A minibinder against the DNA repair protein RadC

The binder covers a mixed surface on RadC from Hydrobacter penzbergensis. A small hydrophobic patch lies among loops that offer charged side chains and exposed backbone, and nearby an acidic helical turn leads into the end of the chain. The binder, 91 residues long, meets this surface mainly with helix 2, helix 4 and the loop before helix 4.

Target sequence: MGQKLLRNDWNIVSEVELVYKSKMKASERPQLKQIIDVVEFLKQNWDANRIELLEQFKVILMNRSLRVLGIYEVSSGGVSGTMVDPKLIFMAALKMNANTLILAHNHPSGNPEPSEADKKVTQKIKDAANLLDMRLVDHIILTTEGFYSFADEGLL

Starting binder: MLKESDYQFLKALGLSPELRENYKGNEKYIFKRLKNELKENGVPESEYEEVGKRVRKRFAEIMKELNRDVDFVEARDIVQKLIDEEIEKLQ

In silico complex, binder last:
């Protein structure tokens, strides 16, 4: 590094400290061992008043034992599936020390079939997860009447 | 709507109950993933049925040998490894 003149105001910003602190015992976290566990968890964590109103995109972050570390909304108010920012997903995943990811979003129309944009973003997140030694194990599209699982349909 | 044995089978394969109801018999659930992998690797469709039978048989044997609960992620890893082995044999 060739910084001969270190300036405290721009090269020495706030220290970045990455500290993992678990607020719960591992046994107290929900464990999503099967797809039906995932769907039930998503239904419990999705606003029933909005599922037919607007598209929301979320990520479930899990450890290697498939215990939930968190669920985060990564797209707010947008109607375009192409606006999912992978940096937001992986920032949360790294902060939580996650290993396993599940993507989820709803289709307000009630049609659970993925769009081509849905497929492209899924592949992009899969590739990024693999680069970081993480795993994207499914992408769930939720509607009031049912769901679509990318893995169940052979796309993951 | 599902019997416990059906639920355990779907759990072992990581398949949803709705997908199971859409496919009468077990072949079609397993075959969707297998079909995609075989197609991507240039395997002729004439091989799909026999490959599927071998994968299902070997998966059942592995599950019996493990003799423990297996989550859907591990089950999928096992299936993928079996598919990879079959593709290697066909090349």
């Amino acid at each position: 590094m060739g910084q001969k003149l270190l300036r405290n105001d721009w090269n020495i910003v706030s220290e970045v400290e990455l500290v993992y602190k678990s607020k719960m015992k591992a046994s107290e976290r929900p464990q999503l061992k099967q797809i039906i566990d995932v769907v039930e968890f998503l239904k419990q964590n999705w606003d029933a008043n909005r599922i037919e109103l607007l598209e929301q995109f979320k990520v479930i972050l899990m450890n290697r034992s498939l215990r939930v570390l968190g669920i985060y909304e990564v797209s707010s108010g947008g109607v375009s599936g192409t606006m999912v920012d992978p940096k937001l997903i992986f920032m949360a995943a790294l902060k939580m020390n996650a290993n396993t990811l599940i993507l989820a979003h709803n289709h307000p129309s009630g049609n659970p079939e993925p769009s081509e944009a849905d497929k492209k973003v899924t592949q992009k997140i899969k590739d990024a997860a693999n680069l970081l030694d993480m795993r994207l194990v499914d992408h769930i599209i939720l509607t009031t009447e049912g769901f679509y699982s990318f893995a169940d349909e052979g796309l993951l | 709507m599902l019997k416990e044995s059906d639920y355990q089978f779907l759990k072992a394969l990581g398949l949803s109950p709705e997908l199971r109801e859409n496919y009468k018999g077990n072949e079609k659930y397993i075959f969707k993933r297998l079909k995609n992998e075989l197609k991507e690797n240039g395997v002729p469709e004439s091989e799909y049925e026999e490959v599927g039978k071998r994968v299902r048989k070997r998966f059942a044997e592995i599950m019996k040998e493990l003799n423990r609960d297996v989550d859907f992620v591990e089950a999928r890893d096992i299936v993928q490894k079996l598919i990879d082995e079959e593709i290697e044999k066909l090349q």

All structures and binding effects here are computed, not measured, and may be mistaken. Each variant carries one swap and is compared with the reference, the best design so far, which is initially the starting binder.

1. The R76A variant is predicted to show weaker binding than the reference. On binder helix 4, R76 forms a hydrogen bond to the backbone of target V137 and a salt bridge with target D138. An alanine side chain can do neither, which probably explains the loss, although the variant cannot be placed reliably on the target.

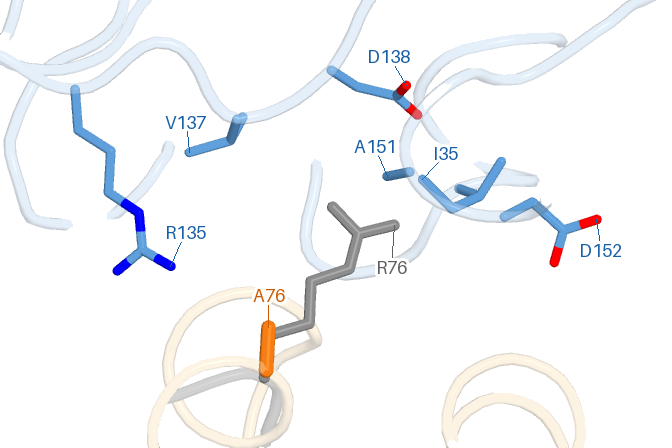
R76A near target R135, V137, D138 and D152, with the old side chain in gray, the new one in orange and target residues in blue. Dashes in these pictures mark polar contacts in a single prediction; the discussion ignores those that don't recur across predictions.

2. The R76G variant's affinity is estimated to be lower than that of the reference. Glycine gives up the same two interactions and may also loosen the helix. Again no dependable binding arrangement emerges, but the two swaps together suggest that arginine's reach and charge are useful here.

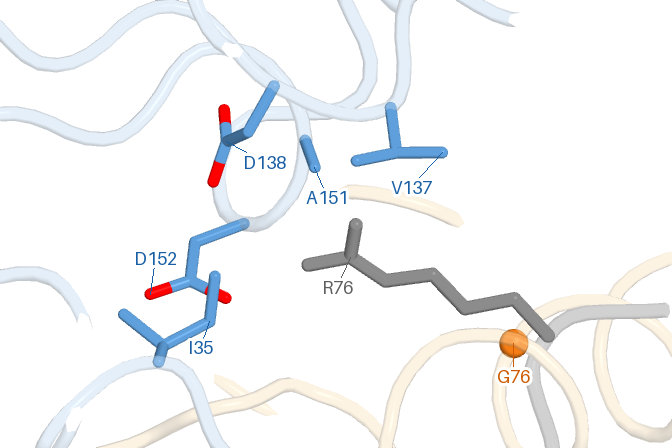
R76G, with target I35, V137, D138, A151 and D152.

3. Following D77K, the binder is predicted to bind much more weakly. D77, also on helix 4, forms a salt bridge with target R135. Lysine would turn that attraction into repulsion, a plausible cause, though the variant's position on the target is uncertain.

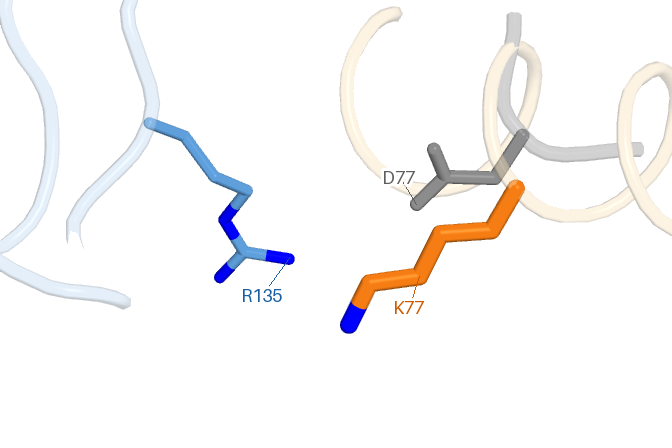
D77K beside target R135.

4. The R33L variant is expected to bind more weakly than the reference. From binder helix 2, R33 donates a hydrogen bond to the backbone of the target's last residue, L156. Leucine is shorter and has no side-chain donor, so this tether is probably lost, though the new contacts cannot be assigned with confidence.

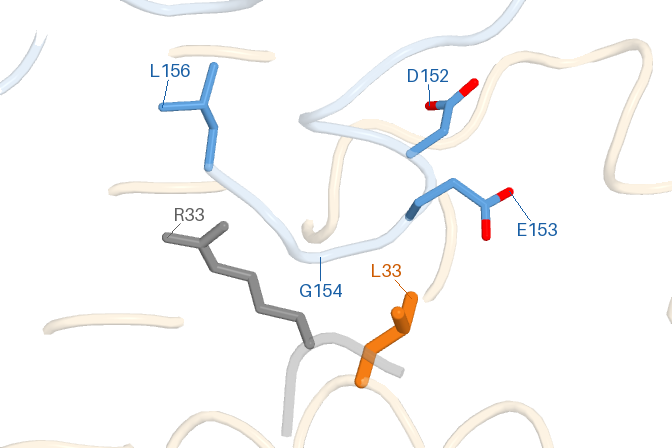
R33L, with target D152, E153, G154 and L156.

5. The S16F variant's affinity is estimated to be close to that of the reference. S16, in a binder loop, only grazes target I35 and F147, and phenylalanine finds no lasting partner. Added hydrophobic area seems to bring nothing when it does not settle against the target. The starting binder remains the reference.

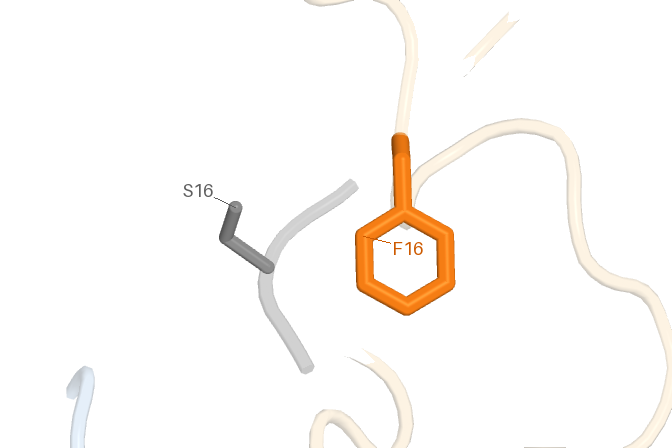
S16F, with the old binder laid onto the new pose and no target residue close enough to draw.

6. Following Y7F, the binder is predicted to bind more strongly. The swap removes a hydroxyl from helix 1, where neither ring keeps contact with the target, and the binder shifts on the surface. Direct contacts do not explain the gain, which might arise from packing within the binder. This variant becomes the reference.

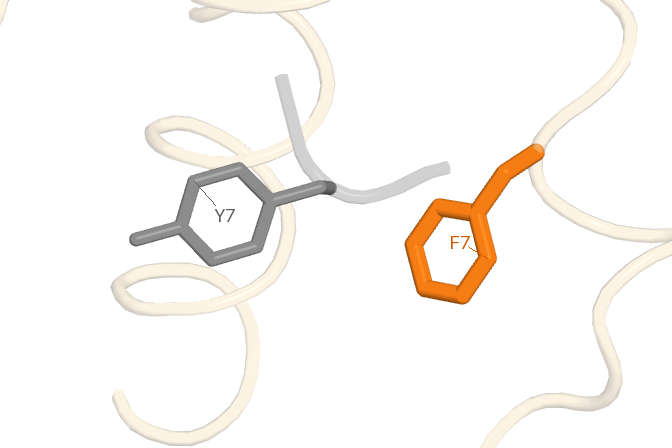
Y7F, with the old binder superposed on the new pose and no target residue within drawing range.

7. The V73T variant is predicted to show far weaker binding than the reference. V73, on helix 4, rests against the hydrophobic pair of target L66 and V137. Threonine has nearly the same shape and touches both, but neighbouring binder F72 loses its contact with target L66. The likely cost is a hydroxyl drawn out of water into a nonpolar patch: matching shape appears insufficient without matching polarity.

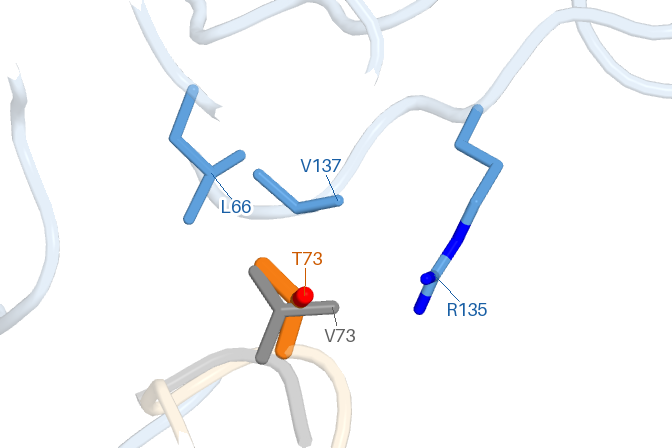
V73T, with target L66, R135 and V137.

8. The F72Y variant's affinity is estimated to be lower than that of the reference. F72, on helix 4, lies against target K33, Q34, V38, L66 and V137. Tyrosine keeps the first two and the backbone-to-backbone hydrogen bond with target K33, but trades the other three for target I35. The binder shifts, rearranging the hydrogen bonds of helix 2 and bringing its R33 near the like charge of target K126. The hydrophobic site seems to accommodate the extra hydroxyl poorly.

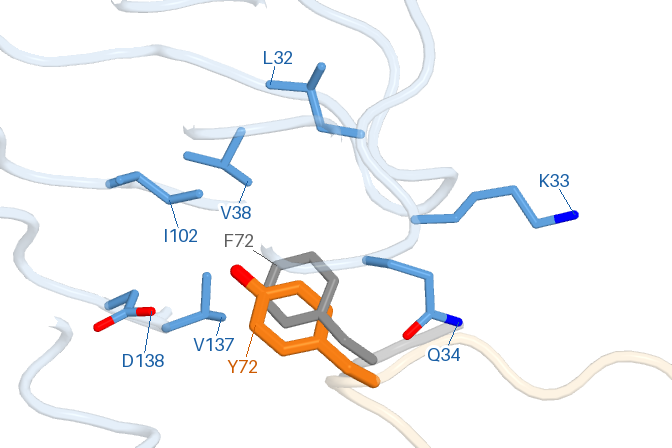
F72Y among target L32, K33, Q34, V38, I102, V137 and D138.

9. Following N36Q, the binder is expected to bind more weakly. In the reference, N36 on helix 2 forms a hydrogen bond to the backbone of target E153. Glutamine carries the same amide one methylene farther out, yet merely brushes target G154 as the binder moves. The longer side chain probably misplaces the donor.

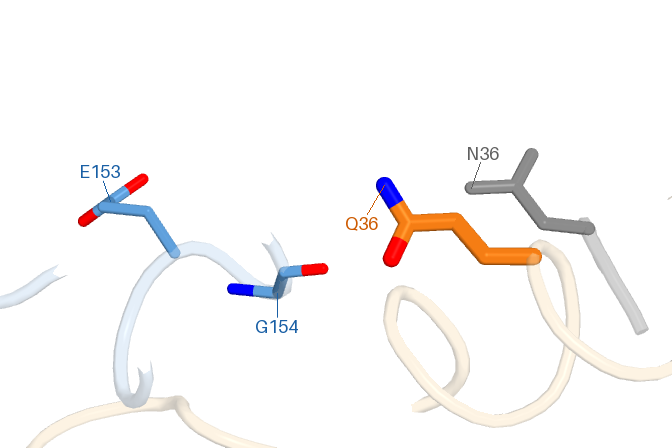
N36Q near target E153 and G154, with the old binder laid onto the new pose.

10. The G25L variant is predicted to show stronger binding than the reference. At this helix 2 position, glycine and leucine both make only glancing contact with target Q34. Elsewhere, binder N36 gains a hydrogen bond to the backbone of target G154 and binder R76 meets target L156, while binder F72 leaves target V38. Leucine favors a helix more than glycine does, so it may act by steadying helix 2. The swap joins Y7F in the reference.

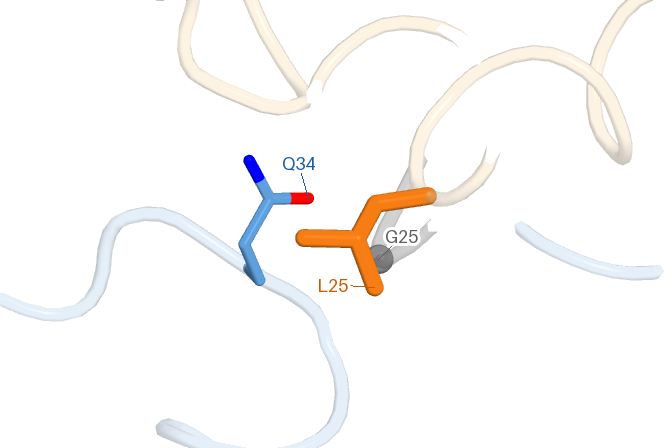
G25L beside target Q34.

11. The L82I variant's affinity is estimated to be higher than that of the reference. Neither isomer at this helix 4 position holds a contact with the target, so the effect is probably indirect. Binder Y29, F72 and R76 gain packing against target G154, V38 and A151 respectively, and R76 no longer sits close to the positive charge of target R135. These changes apparently outweigh the loss of hydrogen bonds from binder R33 and N36 to the backbone of target L156 and G154. L82I is carried forward as well.

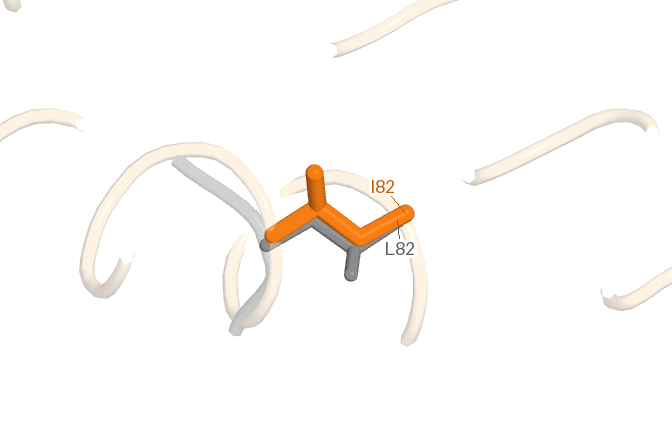
L82I, with no target residue near enough to draw.

12. Following K32Y, the binder is predicted to bind more weakly. K32, on binder helix 2, both lies against target E153 and pairs with its charge. Tyrosine preserves only the packing, and binder Y29 and R33 lose their hold on target G154. New polar links, from binder N36 to target G154 and binder R76 to target D138, do not appear to compensate. The reference keeps its lysine.

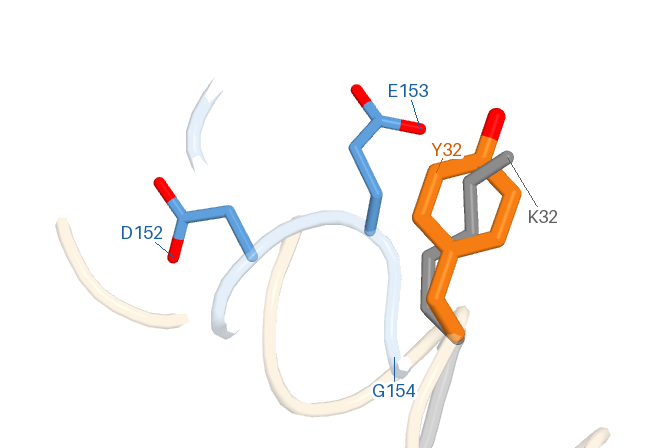
K32Y, with target D152, E153 and G154.

13. The D71Q variant is expected to bind far more weakly than the reference. In the loop before helix 4, either residue rests against target K33 and L66. Binder Y29 loses target G154, while binder K32 gains contact with target D152 and binder R76 a salt bridge with target D138. These changes hardly explain so large a drop. Aspartate may cap the start of helix 4, or its charge may suit the nearby target lysine.

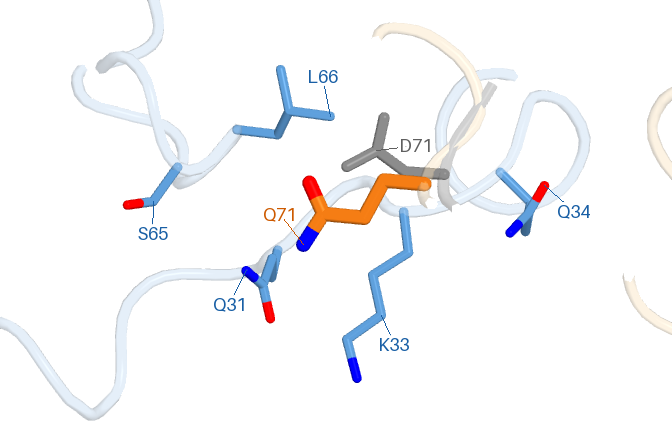
D71Q, with target Q31, K33, Q34, S65 and L66.

14. The K28E variant's affinity is estimated to be far below that of the reference. K28, on helix 2, lies along target D152 and forms a salt bridge with target E153. Glutamate keeps no stable contact, probably because these acids repel it. Packing by binder Y29 and R33 on target G154, and by binder R76 on target A151, also disappears.

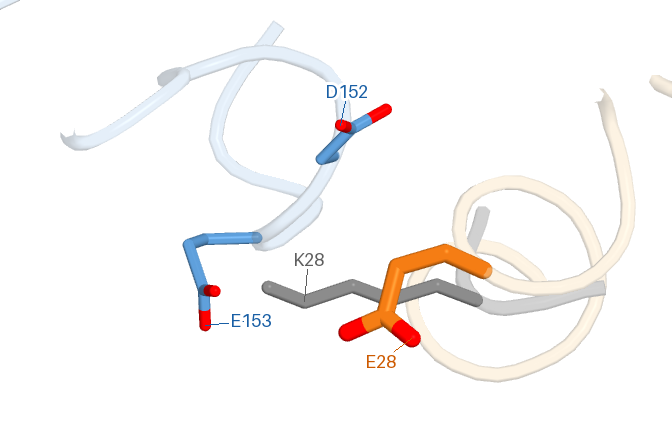
K28E near target D152 and E153.

15. Following D77I, the binder is expected to bind much more weakly. The salt bridge from helix 4 to target R135 dwindles to a marginal touch, and the surrounding contacts change as they do with D71Q. Since a neutral residue and a positive one both fare badly here, the acid's attraction itself seems to matter, beyond any repulsion from lysine.

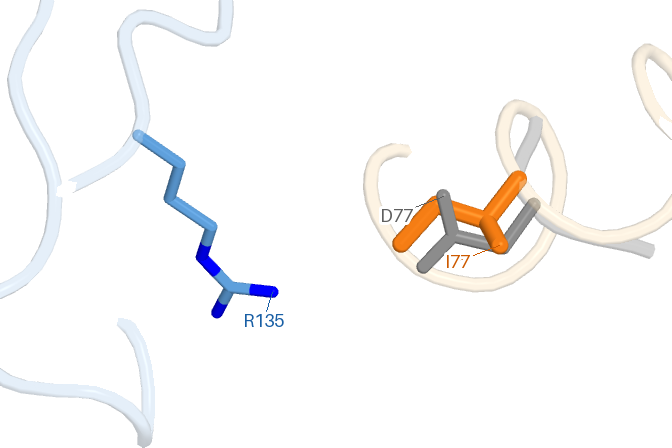
D77I beside target R135.

16. The R33K variant is predicted to show weaker binding than the reference. Binder R33 now rests on target G154 and donates a hydrogen bond to its backbone. Lysine keeps the packing but bonds to the backbone of target L156 instead, and binder Y29 loses target G154. Together with R33L, this suggests that arginine's broad, multi-donor head fits the target's tail in a way that charge alone cannot reproduce. The swap is not kept.

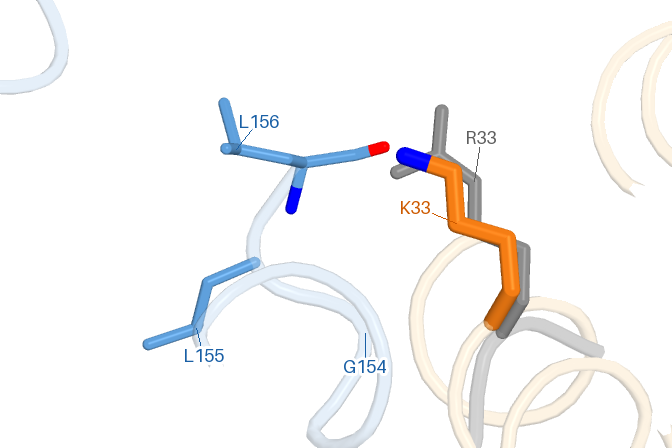
R33K, with target G154, L155 and L156.

The best design is variant 11, which combines Y7F, G25L and L82I. It is predicted to bind far better than the starting binder, and its interface is modelled with confidence. Of the three new residues, only L25 packs against the target, at Q34.

Final binder: MLKESDFQFLKALGLSPELRENYKLNEKYIFKRLKNELKENGVPESEYEEVGKRVRKRFAEIMKELNRDVDFVEARDIVQKIIDEEIEKLQ

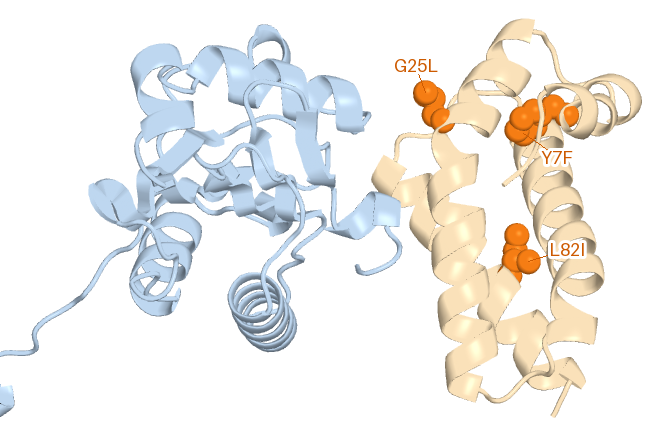
The whole final complex, with the target in pale blue, the binder in pale orange and side chains that differ from the start as orange spheres.

The predictions favor a nonpolar centre flanked by matched charges. Binder F72 and V73 cover the patch around target L66 and V137, while the backbone of binder V70 and F72 forms hydrogen bonds to target Q34 and K33. Aspartate is preferred at binder position 71, and at 77, where it faces target R135. Positive side chains at binder positions 28, 32 and 76 answer the acids of target D152 and E153, and binder Y29 and R33 hold the tail at target G154.

The changes to avoid are hydroxyls on the hydrophobic patch, removal or reversal of these charges, and seemingly conservative swaps that alter a hydrogen bond donor's reach, as at binder positions 33 and 36. The predicted gains come from keeping the main contact residues and adjusting nonpolar side chains at the edge of the interface or away from it.